Designing a minibinder against ribosomal protein uL23

A lone tryptophan, the only one in its chain, sits on a strand just ahead of a pair of lysines. It marks our site on bacterial uL23, a protein of the large ribosomal subunit. Nothing here has been tested at the bench: the structures and all effects on binding are a model's predictions.

Here is the target: MISSYDIVRTLLRTEKGTHIEPERKYLFQVSKAANKVQIKKAVEEIYSVKVQDVNTGILPGKQKRVRQEYGYTPDWKKAIVTLKEGFKIDVT

And here is our 81-residue starting binder: SQGEEEEDEGLSVEERIRNTRNIIRILREHLRYYRAEKARIEAAGGGSAAARAEIAEIEELIRFVEDWLEESQDYLAELQQ

This is the structural model for those sequences.
Amino acid sequence: MISSYDIVRTLLRTEKGTHIEPERKYLFQVSKAANKVQIKKAVEEIYSVKVQDVNTGILPGKQKRVRQEYGYTPDWKKAIVTLKEGFKIDVT
Amino acid sequence: SQGEEEEDEGLSVEERIRNTRNIIRILREHLRYYRAEKARIEAAGGGSAAARAEIAEIEELIRFVEDWLEESQDYLAELQQ
């Protein structure tokens, strides 16, 4: 069984948290194998929100490298998750 | 299946271009917001320890988004060749 935390790795935010993310769009690292439907369900489950849209990062096969922080291709990819109006992610 | 299926759900090159341009637009909007927020904190007296810590966190976000934007722009350039 794949849990939502096997799909969602990291939510990128400041410790203070922004008052409003631009256009309700949040930046995530997610499993490279996850599709948009899986990402949506995982984020909704973890953060108790409703997701309007998901944009994944660079499509497979053309991931840029040349030495990100640790010098090898990660098993995770980048995603932008747009929440429905009236929802925000608050970790406090 | 072994059919050499595209990992991005079999999108055409044109669809990949459109998706990549959308990601670039979103990332630029995030950069605009984070840079404006950094400038606001600096203008409000960014010399305190709390303000410097907040600026440092925003700078990490900016760097992450800049790297992502560069990757997306490189990918877009390759798609358009």
């Amino acid at each position: 069984m794949i849990s939502s935390y096997d799909i969602v790795r990291t939510l990128l935010r400041t410790e203070k948290g922004t008052h409003i993310e631009p256009e309700r769009k949040y930046l995530f690292q997610v499993s490279k194998a996850a599709n948009k439907v899986q990402i949506k369900k995982a984020v909704e489950e973890i953060y108790s929100v409703k997701v309007q849209d998901v944009n994944t990062g660079i499509l497979p096969g053309k991931q840029k490298r040349v030495r990100q922080e640790y010098g090898y291709t990660p098993d995770w990819k980048k995603a932008i998750v747009t929440l429905k109006e009236g929802f925000k992610i608050d970790v406090t | 299946s072994q059919g050499e299926e595209e990992e991005d759900e079999g999108l055409s090159v044109e669809e990949r271009i459109r998706n990549t341009r959308n990601i670039i637009r979103i990332l630029r909007e995030h950069l605009r917001y984070y840079r404006a927020e950094k400038a606001r904190i600096e203008a409000a007296g960014g010399g305190s320890a709390a303000a410097r810590a907040e600026i440092a966190e925003i700078e990490e976000l900016i760097r992450f988004v800049e790297d992502w934007l560069e990757e997306s722009q490189d990918y877009l350039a390759e798609l358009q060749q």

The binder presents two helices. The first meets target P22, K25, L27 and I80, while the second runs from the target's L12 to K16 loop across to K78 and L59. A script picks the substitutions, applying them each time to the running best.

1. We begin with E29I, E54Q and Y75Q, and the predicted verdict is no effect. In helix 1, binder E29 sits near the like charge of target E23; the isoleucine, in a different pose, only grazes target T14. In helix 2, position 54 lets go of target K16, and position 75 of target I58 and L59. Gains and losses may cancel here. We keep the starting design.

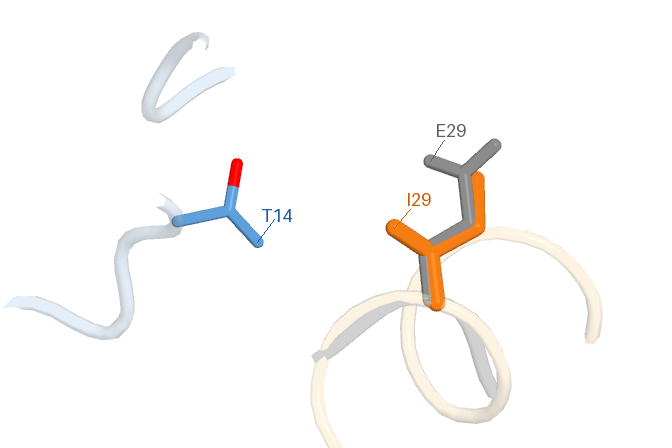
E29I near target T14, with the old binder laid onto the new pose; in the close-ups, old side chains are gray, new ones orange and target residues blue. Dashes in these pictures mark polar contacts in a single prediction; the text goes by what most predictions agree on, which may be fewer bonds.

2. Against the target, the E29H form is predicted to perform worse than the running best. Histidine removes the like-charge pairing with target E23, which sounds helpful, yet the model can no longer place the binder with confidence. The contacts offer no explanation, and E29 stays.

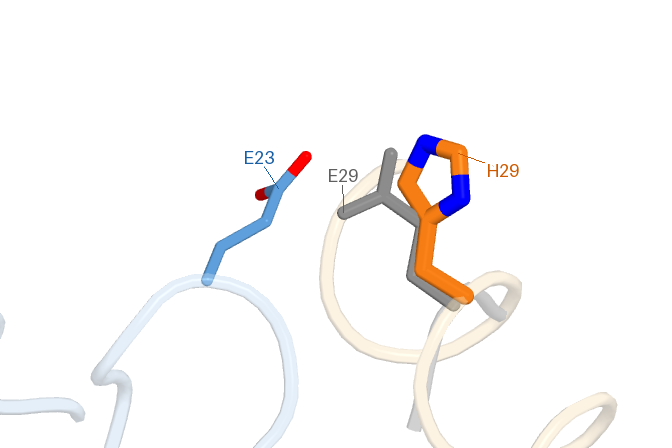
E29H near target E23, with the variant laid onto the earlier design's pose.

3. Taken together, E6D, Y33L and E57A appear in the model to favor binding. D6, in the binder's opening loop, picks up target N35. In helix 1, L33 rests on target P22 as the tyrosine did. In helix 2, A57 gives up a hydrogen bond to the backbone of target E15, but also ends the crowding of two negative charges. Elsewhere, binder L27 meets target L27, and binder E29 meets target P22. Charge relief is a plausible reason, though no substitution is isolated. All three go into the new running best.

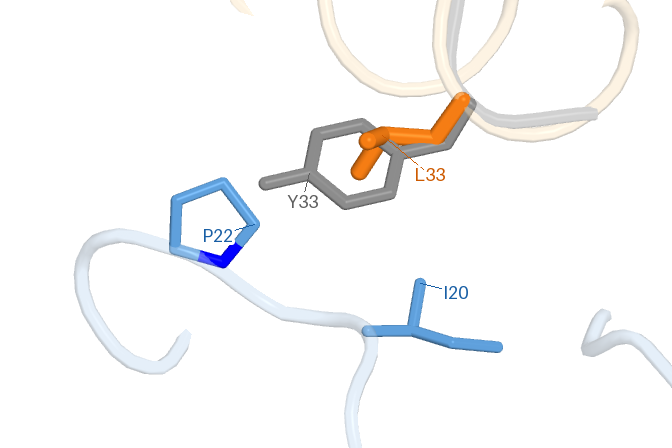
Y33L beside target I20 and P22, with the old binder laid onto the new pose.

4. Next comes R25F, and the prediction is unfavorable. Binder R25, in helix 1, forms a salt bridge with target E23; phenylalanine finds no lasting partner. The pose shifts, and although binder I58 reaches target T14, we have probably traded a useful charge pair for an idle hydrophobic ring. We keep the arginine.

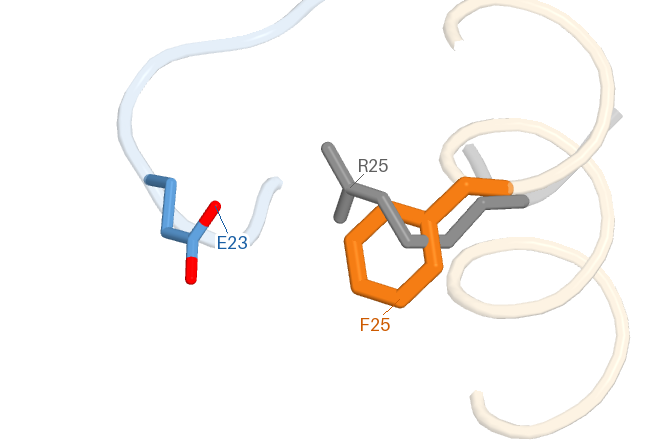
R25F and target E23.

5. The Y34H form is predicted to perform far worse than the running best. From helix 1, binder Y34 hydrogen-bonds to the backbone of target L12 and lies against target R13 and T14. Histidine holds only T14. As the pose shifts, binder E29 loses target P22 and binder L61 loses target T14. The smaller, more polar ring seems unable to fill the tyrosine's place, so Y34 stays.

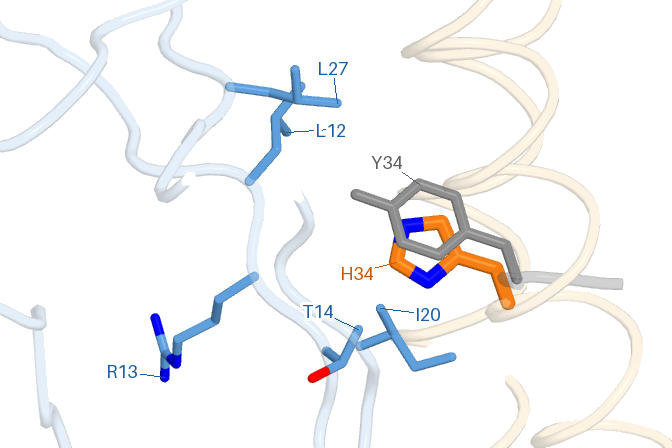
Y34H among target L12, R13, T14, I20 and L27.

6. Taken on its own, H30F appears in the model to favor binding strongly. Binder H30, in helix 1, touches target E21 and L27 and hydrogen-bonds to the backbone of target K25. Phenylalanine cannot make that bond, but nestles among target E21, P22, K25 and L27. Proline, leucine and the carbon stems of charged side chains make a fairly greasy surface, which likely suits a nonpolar ring.

The pose shifts too: binder Y34 gains target I20 and L27, and binder E37 gains target I20. The design wins despite losing the salt bridge from binder R25, the contact of binder I23 with target I80, and the contact between the two L27 residues. This becomes the running best.

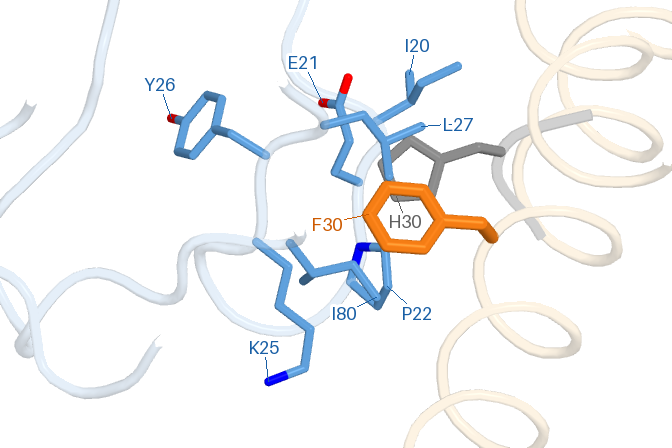
H30F among target I20, E21, P22, K25, L27 and I80.

7. For E7D, the prediction is no effect. Binder E7, in the opening loop, hydrogen-bonds to target T56 and forms a salt bridge with target K77. The shorter aspartate instead lies against target N35 and K36, bonding to the K36 backbone. One polar attachment seems about as good as another, and we stay with E7.

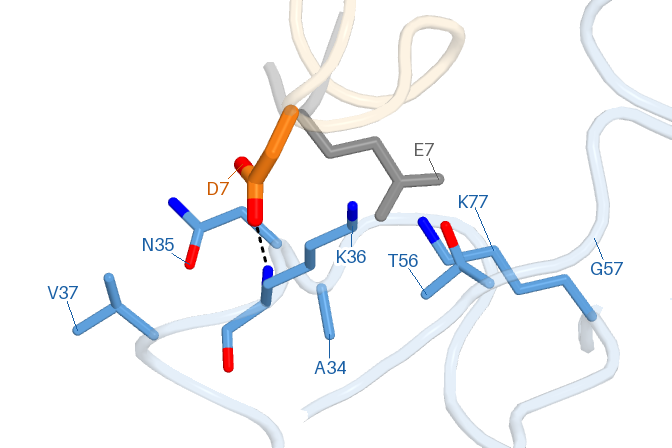
E7D near target N35, K36, T56 and K77.

8. With E5S, E7D and A49P, the binder is predicted to perform on a par with the running best. Loop position 5 goes from brushing target N35 to brushing target K32, A33, A34 and K77. This time D7 keeps the hydrogen bond to target T56 and touches target K36, again without the salt bridge. Position 49, in helix 2, stays clear of the target as alanine or proline. None is carried forward.

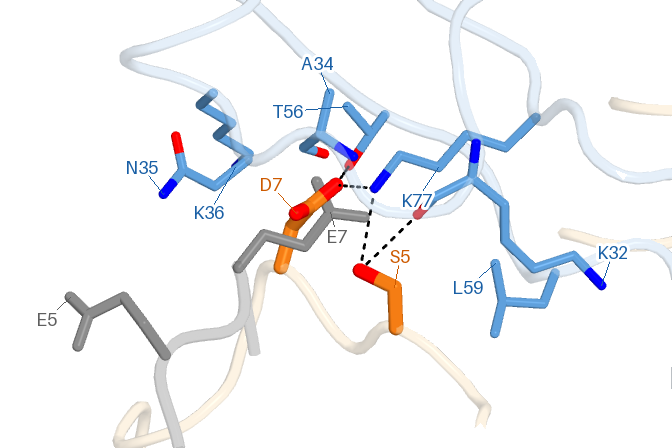
E7D and E5S near target K32, A34, N35, K36, T56 and K77.

9. By itself, L61V appears binding-neutral in the model. Binder L61, in helix 2, sits against target L12, R13 and T14; the smaller valine only skims these and target L27. Meanwhile binder E54 gains hydrogen bonds to target T14 and the E15 backbone, and binder Y34 trades target L27 for T14. Those adjustments may offset the looser fit. We retain the leucine.

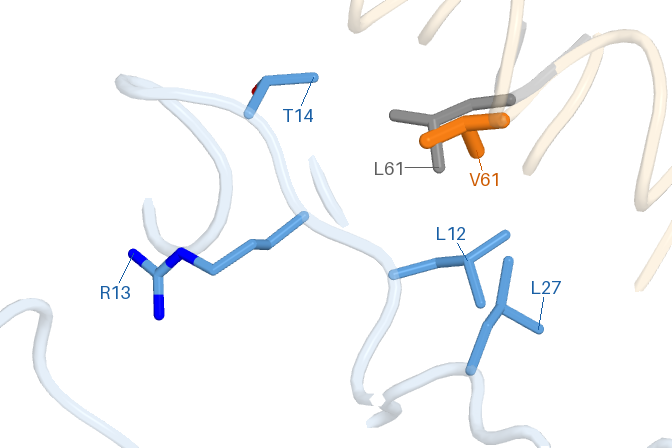
L61V beside target L12, R13, T14 and L27.

10. Now G3E, with no predicted effect. Neither glycine nor glutamate makes a lasting target contact from this spot near the binder's amino terminus, so the added charge presumably faces solvent. The running best stands.

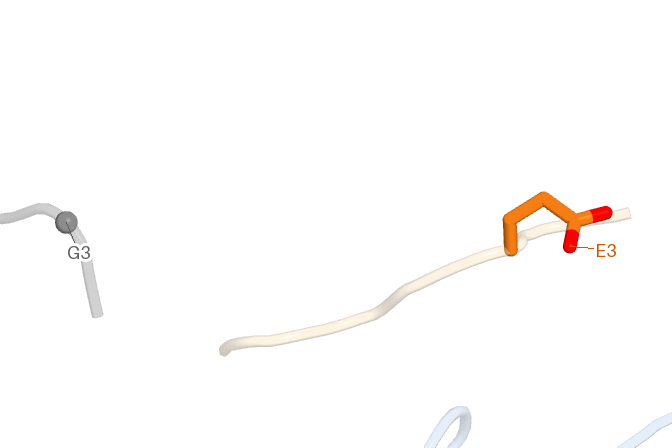
G3E, with the old binder laid onto the new pose and no target residue close enough to draw.

11. The F64L form is predicted to perform worse than the running best. From helix 2, binder F64 spans target L12, L27, Q29, K78 and W76, the tryptophan we started with. Leucine keeps only L12 and K78. It is still hydrophobic, so the missing ingredient is probably the breadth of the ring. F64 stays.

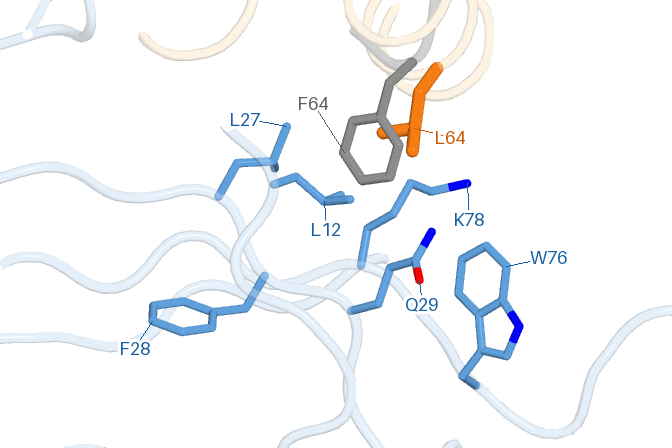
F64L among target L12, L27, Q29, W76 and K78.

12. As a group, E7R, E37D and W68N appear in the model to disfavor binding strongly. No reliable pose emerges, so we can only consider what is given up. Binder E7 pairs with target K77, which arginine would tend to repel. Binder E37, in helix 1, reaches target I20. Binder W68, in helix 2, covers target T56, G57, K78, A79 and I80, far more surface than asparagine could. Losing that ring is a natural suspect, but we cannot separate the three, and we keep none.

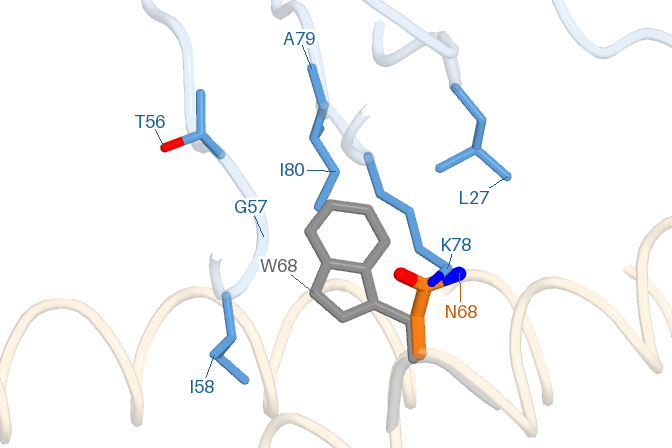
W68N near target T56, G57, K78, A79 and I80, with the variant laid onto the earlier design's pose.

13. For L61I, F64M and E70G, all in helix 2, the prediction is unfavorable. Binder I61 keeps target L12 and R13 but drops T14. M64 keeps target L12, L27 and K78 but drops Q29 and W76. Position 70 has no steady contact either way, though glycine tends to weaken helices. In the shifted pose, binder E54 and I58 engage target T14, while binder E7 loses its salt bridge and binder Y34 loses target L27. The result fits a need for the ring at 64, without isolating it. The running best is unchanged.

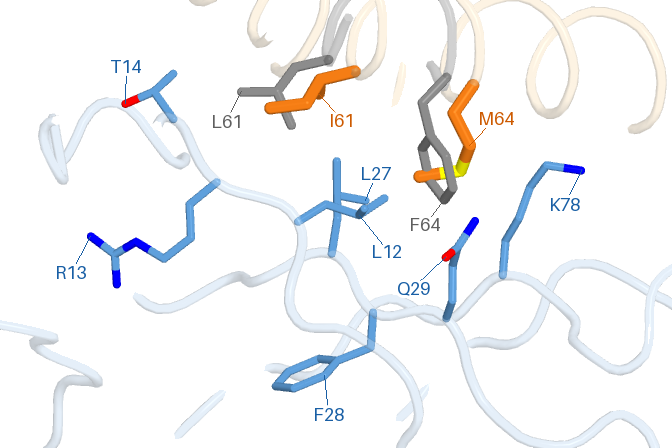
F64M and L61I near target L12, R13, T14, L27, Q29 and K78.

14. The F64S form is predicted to do worse than the running best. Of the broad patch under the phenylalanine, serine merely grazes target K78. Binder W68 picks up target L27 and binder I58 picks up target T14, but binder Y34 loses target L27 and binder E7 loses its salt bridge. As with leucine, the likely problem is uncovered surface, and we keep F64.

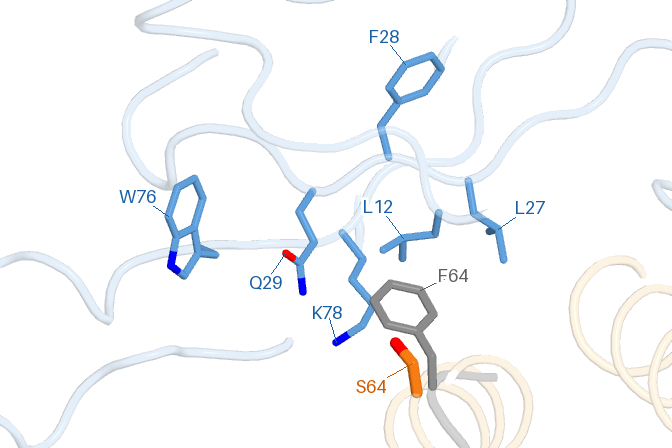
F64S among target L12, L27, Q29, W76 and K78.

15. On its own, E54R appears binding-neutral in the model. Binder E54, in helix 2, leans on target K16; arginine finds no steady partner, and binder E7 loosens against target T56. Since even a charge reversal is tolerated, the K16 contact probably contributes little. E54 remains.

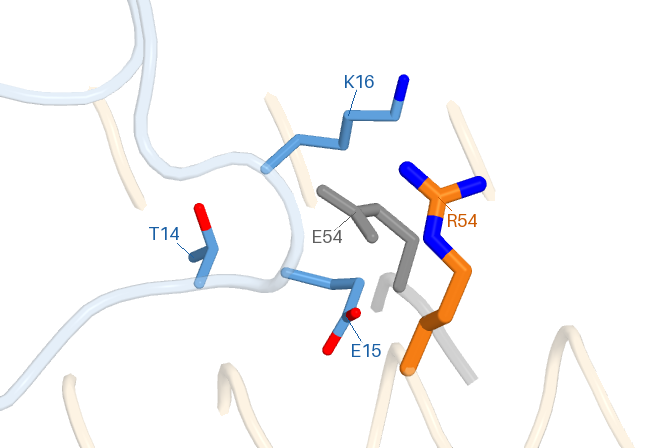
E54R near target T14, E15 and K16.

16. Next are L27F, E29D and F64H, and the prediction is strongly unfavorable. In helix 1, binder F27 presses against target K78 and I80, where leucine only brushed I80, and binder D29 keeps target P22. In helix 2, H64 makes just glancing contact with target L12 and Q29. Binder W68 gains target L27 but loses G57 and I80, and binder Y34 loses target L27. A polar ring may suit position 64 poorly, and F27 may crowd W68, but the blame cannot be divided. We discard all three.

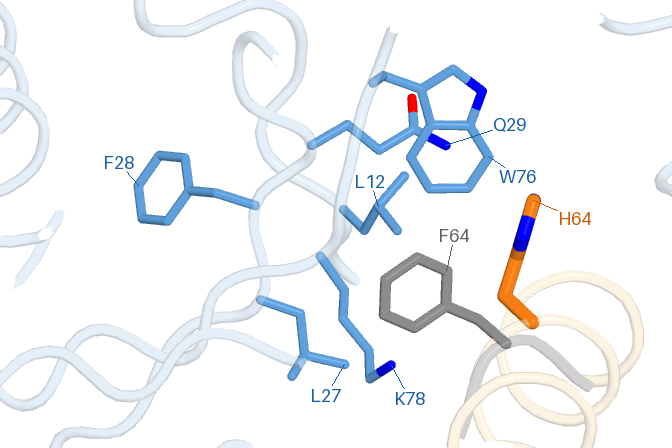
F64H among target L12, L27, Q29, W76 and K78.

17. The Y34R form is predicted to perform far worse than the running best. Binder Y34 now lies against target I20, E21 and L27. Arginine might seem a good partner for E21, but the model finds no trustworthy pose. Together with the histidine result, this suggests that the position needs a large, mostly nonpolar ring. The tyrosine stays.

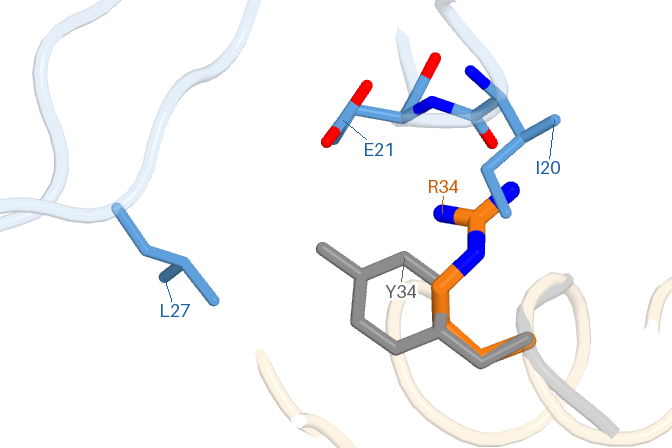
Y34R near target I20, E21 and L27, with the variant laid onto the earlier design's pose.

The overall best is design 6, carrying E6D, H30F, Y33L and E57A. It is predicted to bind far better than the start, with a confidently modelled interface.

Its sequence is: SQGEEDEDEGLSVEERIRNTRNIIRILREFLRLYRAEKARIEAAGGGSAAARAEIAAIEELIRFVEDWLEESQDYLAELQQ

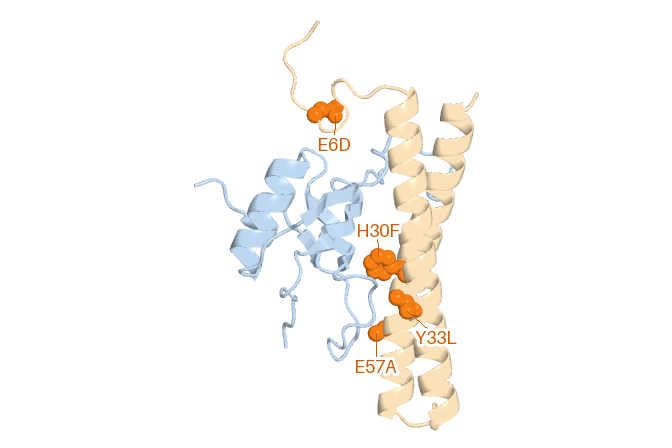
The whole final complex, with the target pale blue, the binder pale orange and side chains that differ from the start as orange spheres.

So what does uL23 want? The predictions favor broad aromatic side chains gathered around target L27: binder F30 toward target P22 and K25, binder Y34 toward target I20, and binder F64 toward target L12 and W76. Binder W68 covers the neighboring strand from K78 to I80, although it is never changed alone.

Around this core, the favored design has leucine at 33 against target P22 and alanine at 57 beside acidic target E15, choices supported only as part of a group. Binder position 61 accepts leucine or valine, position 7 accepts either acid, and positions 3 and 54 tolerate changes of charge.

The predictions argue against histidine at 30, histidine or arginine at 34, and smaller or more polar replacements at 64. In earlier backgrounds they also disfavor histidine at 29 and phenylalanine at 25. Above all, they favor keeping the nonpolar center of the site covered, even at the price of a hydrogen bond or salt bridge.